Scientist: The target is NPC intracellular cholesterol transporter 2, with this sequence: MLVRTAFIIAFVASAALAESVKYHDCGSTKGEIVYVDVSPCPKLPCDLIKGGNTSIAVKFTSKEVVNNATAVVHGILAGVPVPFPLNNPDGCKDSGLVCPLKASTTYSYTAVLPVKSVYPQLKLVVKWELKDEKKDSIFCFEVPVQIVKK

The starting minibinder is: LPLVRYIFEKFLGPAGRRAVERFLEVNREDLLAASDEEIAFFMTFFFIYLFEIRAMQGGFSEEDKREFYRIIGTEESRRELVRFVKEFYAQ

Structure prediction before any mutation:
Amino acid sequence: MLVRTAFIIAFVASAALAESVKYHDCGSTKGEIVYVDVSPCPKLPCDLIKGGNTSIAVKFTSKEVVNNATAVVHGILAGVPVPFPLNNPDGCKDSGLVCPLKASTTYSYTAVLPVKSVYPQLKLVVKWELKDEKKDSIFCFEVPVQIVKK
Amino acid sequence: LPLVRYIFEKFLGPAGRRAVERFLEVNREDLLAASDEEIAFFMTFFFIYLFEIRAMQGGFSEEDKREFYRIIGTEESRRELVRFVKEFYAQ
Repeated sequence: MLVRTAFIIAFVASAALAESVKYHDCGSTKGEIVYVDVSPCPKLPCDLIKGGNTSIAVKFTSKEVVNNATAVVHGILAGVPVPFPLNNPDGCKDSGLVCPLKASTTYSYTAVLPVKSVYPQLKLVVKWELKDEKKDSIFCFEVPVQIVKK
Repeated sequence: LPLVRYIFEKFLGPAGRRAVERFLEVNREDLLAASDEEIAFFMTFFFIYLFEIRAMQGGFSEEDKREFYRIIGTEESRRELVRFVKEFYAQ
């Protein structure tokens, strides 16, 4: 399939060089994830480089009207979820989204995750939720990452 | 700070406490500029890291490990870690 479709899909597959990642869906009850893009992340676990930035893009379909969206992130280590501070938890502002979101409509959410130099060099799981005004998850994904030196 | 004191006494020991204090001294500028949420995030993961190193040496039952992970994951312990850091820098 992949080898044979490479010459038919050579057109289409050039767009597939985007750094989409394999993720675990952790409960996208009010939406459906199309893909998750973490940049840079050429392989899992994604390297989060200290002193730099990591870009997140999520293409998703909203199942319902969403008047407010809030991003909630946890770092999970050894099964312990710890709230991860975001510079911008407002999913309706500077996120690629303009609320209200329409039902049955596909959107792209974007965020930048600064990686502070004081962060410990650890392997962990990032759990990223976008919650509606009722605190239900529009999407929820988990991606393994590791914090590394430049 | 009853939870932080308990963690040092039961799980991290004197060597763990020295490692935490060295970390705080080395990162004073960054941690003084950090928000309470950032401090809680850093300190929680650093405490887990130190415990896992110590647990590899043995001497902790599975019940002890479950207790540590339960305690360190609470909001109360996160609040105590923030206060611990701020009190350390106020000296």

All structures and binding effects discussed here are computed, not measured.

The first step is R78F, in the binder's fifth helix. What happens?

Colleague: Predicted affinity falls sharply. The binder's Arg78 rests against target Pro83, whereas the phenylalanine variant cannot be placed on the target with confidence. That leaves no reliable new contacts to explain the loss, and the start remains the working design.

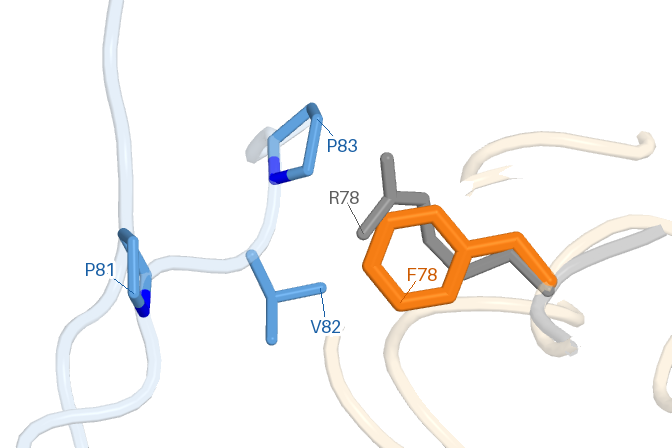
R78F is overlaid on the earlier pose near target Pro81, Val82 and Pro83, with the old side chain gray, the new one orange and target residues blue. These views use one predicted model apiece and draw its polar contacts as dashes; only those that persist from model to model count as bonds in the text.

Scientist: What about F41I, in helix 3?

Colleague: The calculation strongly disfavors it. Phe41 lies across target Val82, Phe84 and Pro85, and with isoleucine no dependable binding arrangement emerges. Both residues are hydrophobic, so this patch may need the reach and flat face of the ring. Phe41 stays.

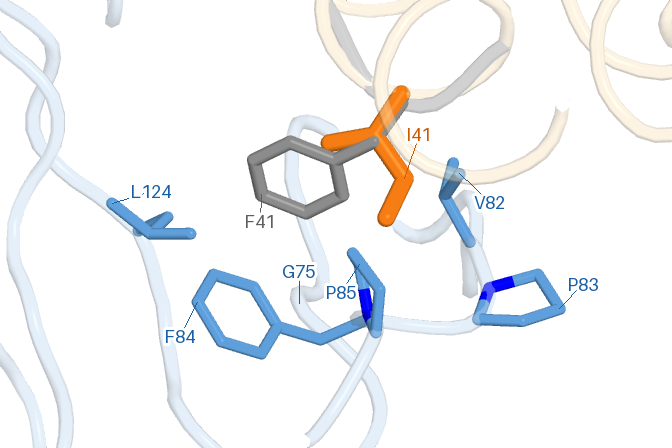
F41I is overlaid on the earlier pose beside target Val82, Phe84 and Pro85.

Scientist: And the same exchange next door, F42I?

Colleague: Predicted affinity rises greatly, and this becomes the working design. Phe42 touches target Lys116, Val118 and Tyr119, while isoleucine keeps only Val118 and Tyr119. The binder's Glu38 now settles against Lys116, though its Phe23 and Leu31 lose touch with Val118. A smaller side chain may let the helix sit better against this target loop.

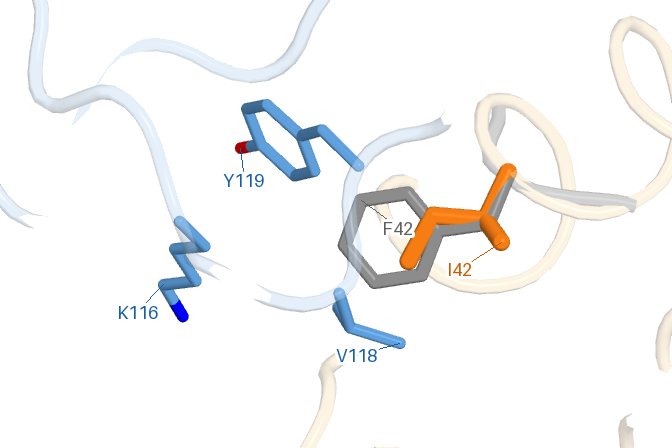
F42I is shown with target Lys116, Val118 and Tyr119.

Scientist: How does Y69K, in helix 4, fare?

Colleague: It is favored by the calculation and carried forward. Lysine keeps the tyrosine's contacts with target Ala78 and Val80 and adds a hydrogen bond to the Ala78 backbone. The binder's Glu52 also comes to touch Ala78. Lysine plausibly suits the spot because its carbon chain can cover nonpolar surface while its amino group reaches a backbone carbonyl.

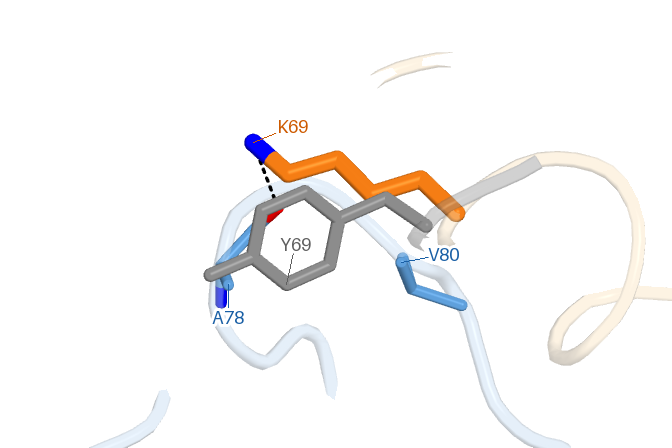
Y69K appears beside target Ala78 and Val80.

Scientist: Back in helix 3, what does I42W do?

Colleague: It brings a large fall in predicted affinity, so Ile42 stays. Tryptophan keeps target Tyr119, gives up Val118 and reaches Pro120 and Ile147, while the binder's Phe41 picks up target Gly75 and Pro83. Despite those additions, the bulky ring probably shifts the helix into a poorer fit.

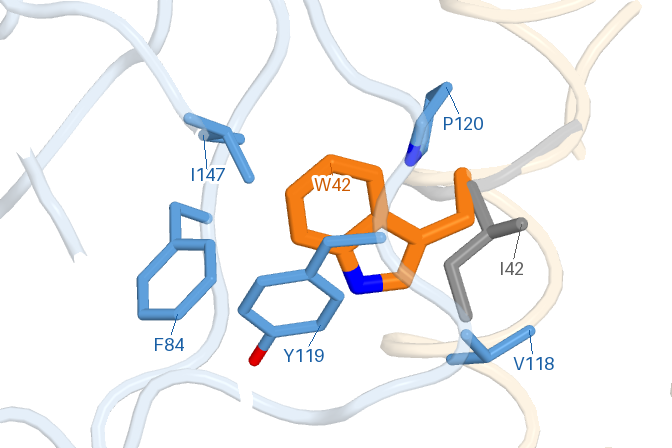
I42W is shown among target Val118, Tyr119, Pro120 and Ile147.

Scientist: A turn along that helix, how about F45L?

Colleague: This mutation is strongly favored and joins F42I+Y69K in the working design. Leucine meets target Leu77, Val82, Leu122 and Leu124 just as phenylalanine does, dropping only Gly75. The contacts alone hardly explain so large a gain, but leucine may nest among these aliphatic side chains with less crowding.

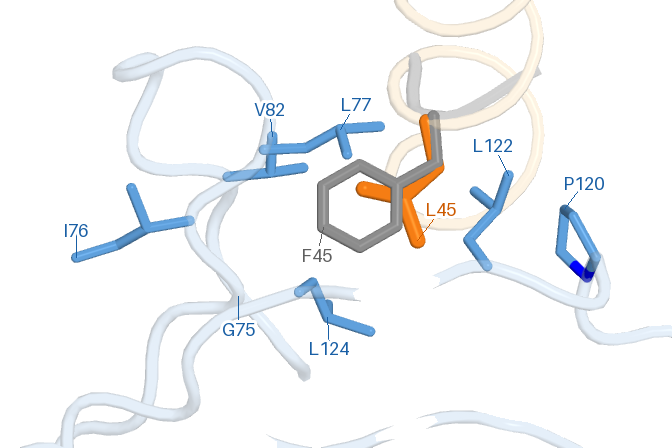
F45L is shown with target Gly75, Leu77, Val82, Leu122 and Leu124.

Scientist: What comes of N27H, in helix 2?

Colleague: Predicted affinity is about level, and Asn27 is retained. Either side chain leans on target Val118, and the histidine ring finds no additional partner.

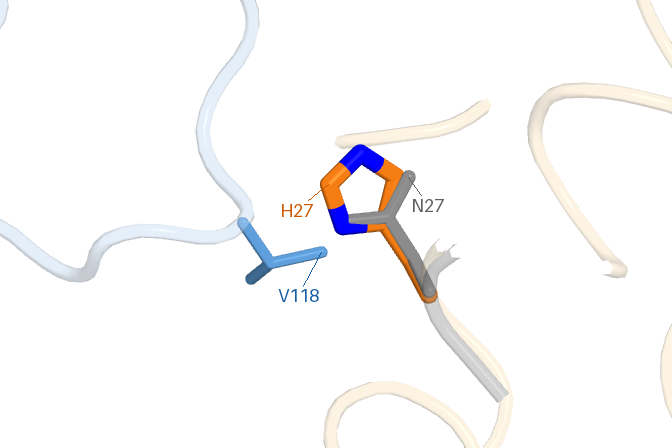
N27H appears next to target Val118.

Scientist: How does the calculation treat L45Y?

Colleague: It is heavily disfavored, and Leu45 remains. Tyrosine keeps target Leu77 and Leu122 but trades Val82 and Leu124 for Pro120 and Ile147, forming hydrogen bonds to the backbone of Pro120 and Leu122. Elsewhere, the binder's Glu38 gains target Pro85 and its Phe41 gains Val82, while its Leu31 loses Val118. The new bonds apparently cannot make up for a poorer fit in the hydrophobic cluster.

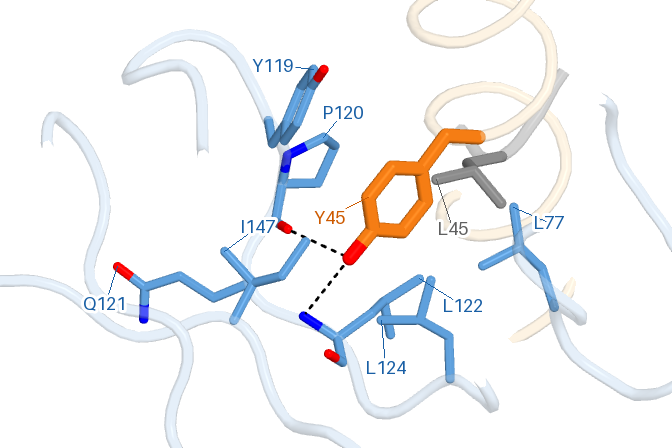
L45Y is shown among target Leu77, Pro120, Leu122, Leu124 and Ile147.

Scientist: And E38P, early in helix 3?

Colleague: Predicted affinity falls, so the mutation is left behind. Glu38 lies against target Lys116 and forms a salt bridge with it, whereas proline touches Pro85 instead. The binder's Phe41 gains target Val82, and its Lys69 loses its packing against Ala78. The cost could come from leaving Lys116 altogether, or from proline's rigid backbone disturbing the helix.

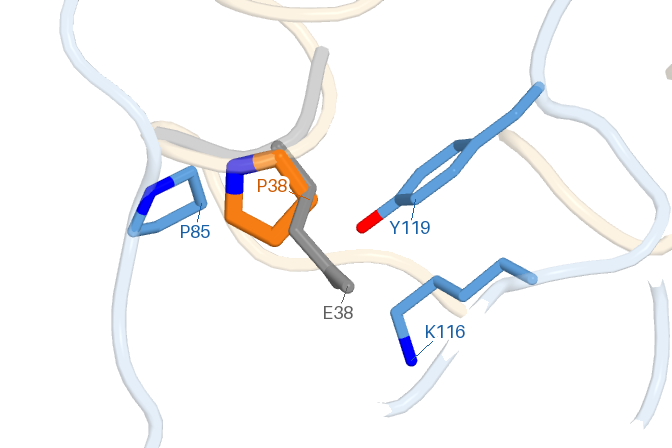
E38P is shown with target Pro85, Lys116 and Tyr119.

Scientist: Beside it, E37K reverses a charge. What is the result?

Colleague: There is little change in predicted affinity, and Glu37 stays. Glutamate and lysine both contact target Pro85, which suggests that this contact depends on the side chain's carbon stem more than its charge.

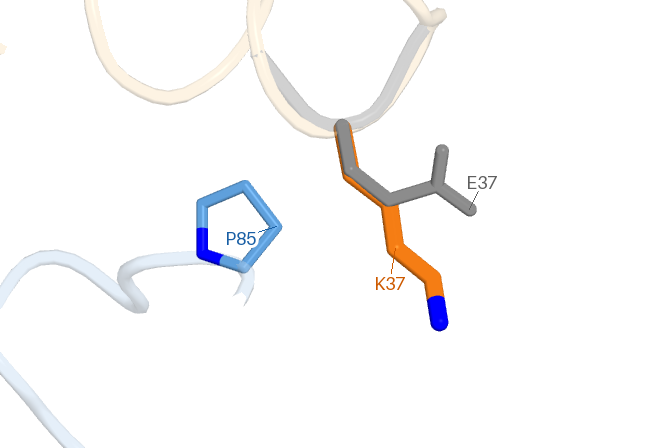
E37K appears beside target Pro85.

Scientist: What happens with F41N?

Colleague: Predicted affinity drops steeply. In the working design, Phe41 contacts target Phe84, Pro85 and Tyr119. Asparagine instead meets Val82 and Pro83, with a hydrogen bond to the Pro83 backbone. The binder's Glu37, Glu38 and Arg78 also lose their packing against target Pro85, Lys116 and Pro83, respectively. Phe41 is kept, and its ring seems to help seat those other residues too.

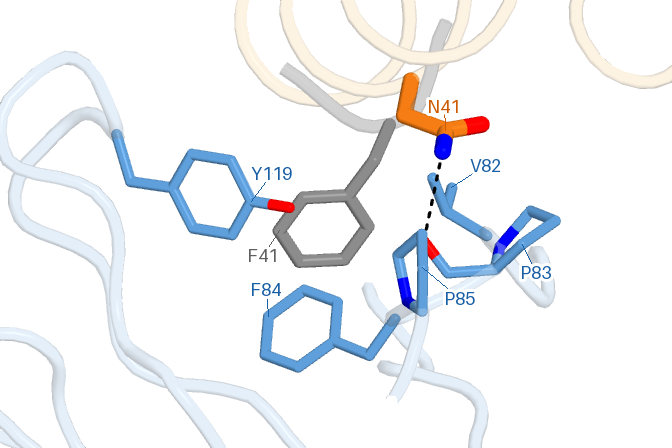
F41N is shown with target Val82, Pro83, Phe84, Pro85 and Tyr119.

Scientist: And F41D at the same position?

Colleague: That is strongly disfavored as well, and is set aside. Aspartate touches only target Pro83, abandoning the ring's partners, and the binder's Glu37, Glu38 and Arg78 lose the same packing. A new hydrogen bond from binder Asp30 to target Ser117 does not rescue it. A short, charged group is probably a poor cover for this largely nonpolar patch.

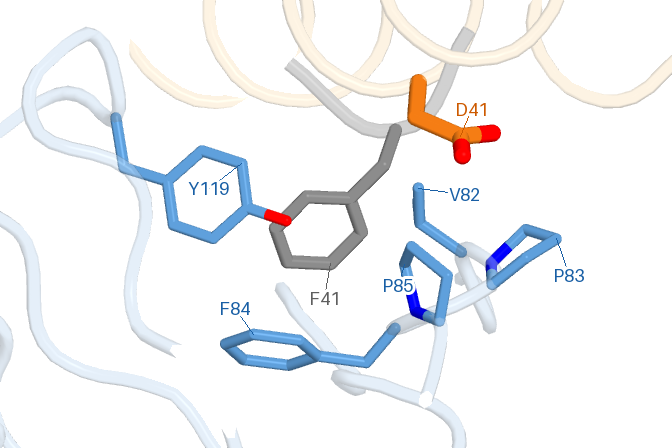
F41D is shown with target Val82, Pro83, Phe84, Pro85 and Tyr119.

Scientist: What does the step to N27A give?

Colleague: The calculation is essentially indifferent, so Asn27 stays. Alanine only grazes target Val118, where asparagine makes fuller contact. Meanwhile, binder Glu38 gains a hydrogen bond to target Tyr119, and binder Leu45 reaches Pro120. Either these offset a small loss, or position 27 contributes little.

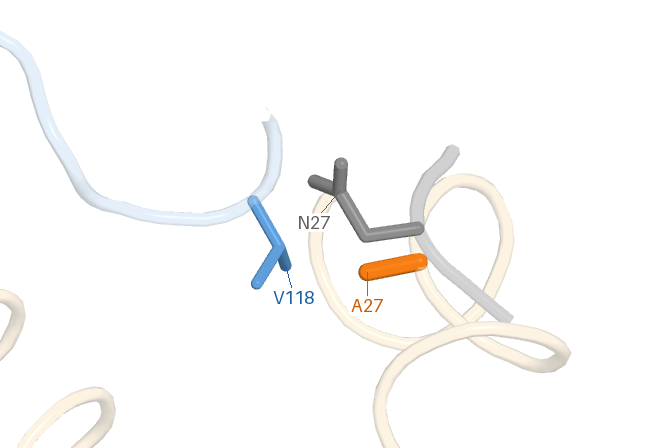
N27A appears next to target Val118.

Scientist: How does L45K turn out?

Colleague: Predicted affinity falls a long way, and leucine is retained. Leu45 sits among target Leu77, Val82, Leu122 and Leu124, while the lysine variant yields no trustworthy model of the complex. A likely reason is the cost of pulling a charge out of water and into such oily surroundings.

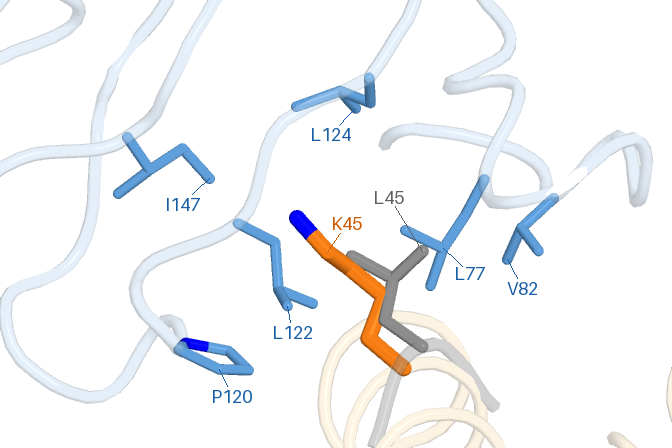
L45K is shown with target Leu77, Val82, Leu122 and Leu124.

Scientist: Further along helix 3, what about E52S?

Colleague: It is neither favored nor disfavored, and Glu52 remains. Glutamate rests on target Ala78, which the shorter serine scarcely reaches, so that contact appears to be worth little.

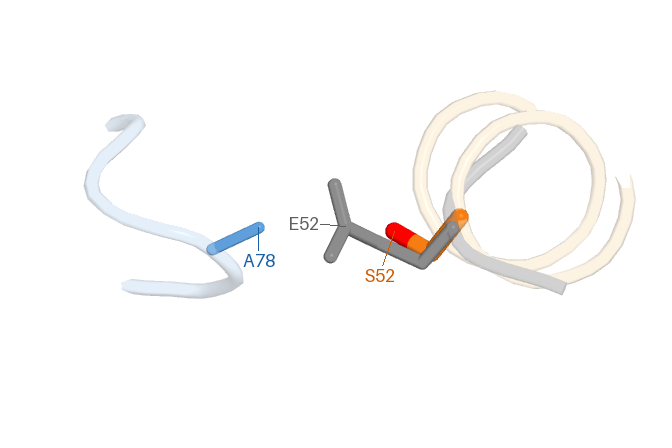
E52S appears beside target Ala78.

Scientist: What is the effect of D30K, in helix 2?

Colleague: Predicted affinity holds about steady, so Asp30 is kept. Lysine preserves the contact with target Val118 and adds a hydrogen bond to Ser117. That bond may merely replace ones both partners would make with water.

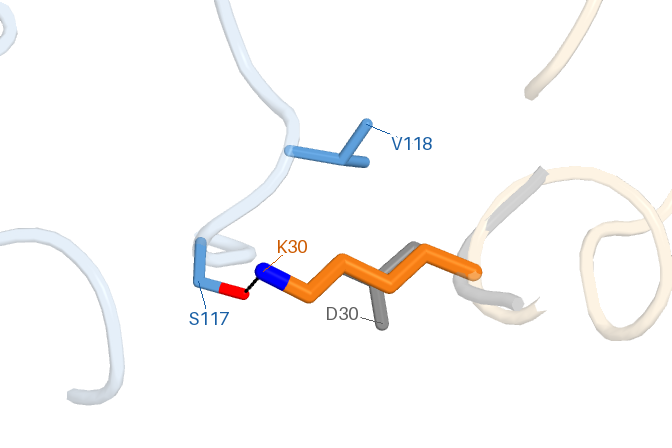
D30K is shown with target Ser117 and Val118.

Scientist: How does I42Y compare with the working design?

Colleague: It is disfavored, and Ile42 stays. Isoleucine here contacts target Val118, Tyr119 and Pro120, and tyrosine loses Pro120. The binder's Glu38 no longer packs against target Lys116, although its Phe41 gains Val82 and Pro83. Like phenylalanine and tryptophan, tyrosine seems to fit this loop less well than a compact, branched side chain.

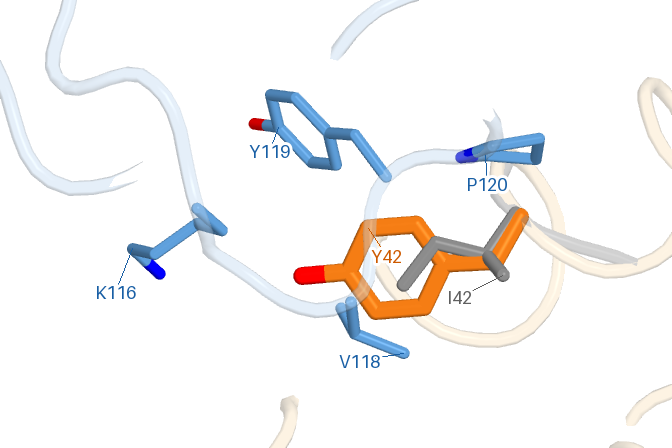
I42Y is shown among target Lys116, Val118, Tyr119 and Pro120.

Scientist: And E38L?

Colleague: Predicted affinity barely moves, leaving Glu38 in place. Leucine gives up the salt bridge but still touches target Lys116, and it adds Pro85 and Tyr119. The binder's Phe41 shifts from those latter residues to target Val82. Nonpolar packing can apparently stand in for the charge pair, so the lost salt bridge alone is unlikely to explain the proline result.

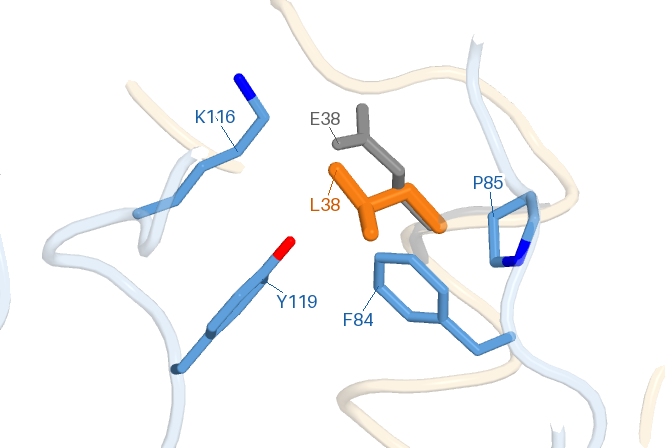
E38L is shown with target Phe84, Pro85, Lys116 and Tyr119.

Scientist: Which design comes out best overall?

Colleague: The one carrying F42I+F45L+Y69K, which has a confidently modelled interface and far higher predicted affinity than the start. Its sequence is: LPLVRYIFEKFLGPAGRRAVERFLEVNREDLLAASDEEIAFIMTLFFIYLFEIRAMQGGFSEEDKREFKRIIGTEESRRELVRFVKEFYAQ

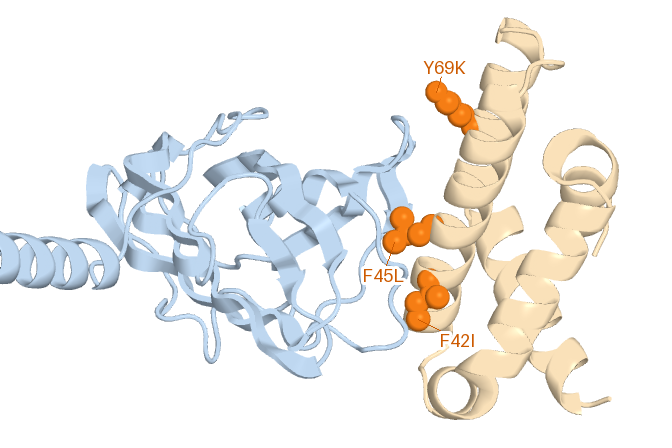
The whole final complex is shown with the target pale blue, the binder pale orange and the side chains that differ from the start as orange spheres.

Scientist: So what does this target want from a binder?

Colleague: The predictions favor a hydrophobic face on helix 3, with a particular shape at each central position. At binder position 41 they prefer phenylalanine, against target Phe84, Pro85 and Tyr119. At 42 they prefer compact isoleucine, against the target loop from Val118 to Pro120, and at 45 leucine, among target Leu77, Val82, Leu122 and Leu124. The binder's Thr44, Ile48, Tyr49 and Ile72 extend this surface, though no step tests them.

Around that core, the calculation favors Lys69, which reaches the backbone of target Ala78, and arginine over phenylalanine at binder position 78. Position 38 accepts glutamate or leucine, and 27, 30, 37 and 52 tolerate the mutations tried.

The predictions argue against aromatic rings at 42 and 45, lysine at 45, proline at 38, and smaller or polar replacements for Phe41. They also disfavor gaining a hydrogen bond at the expense of the central hydrophobic fit.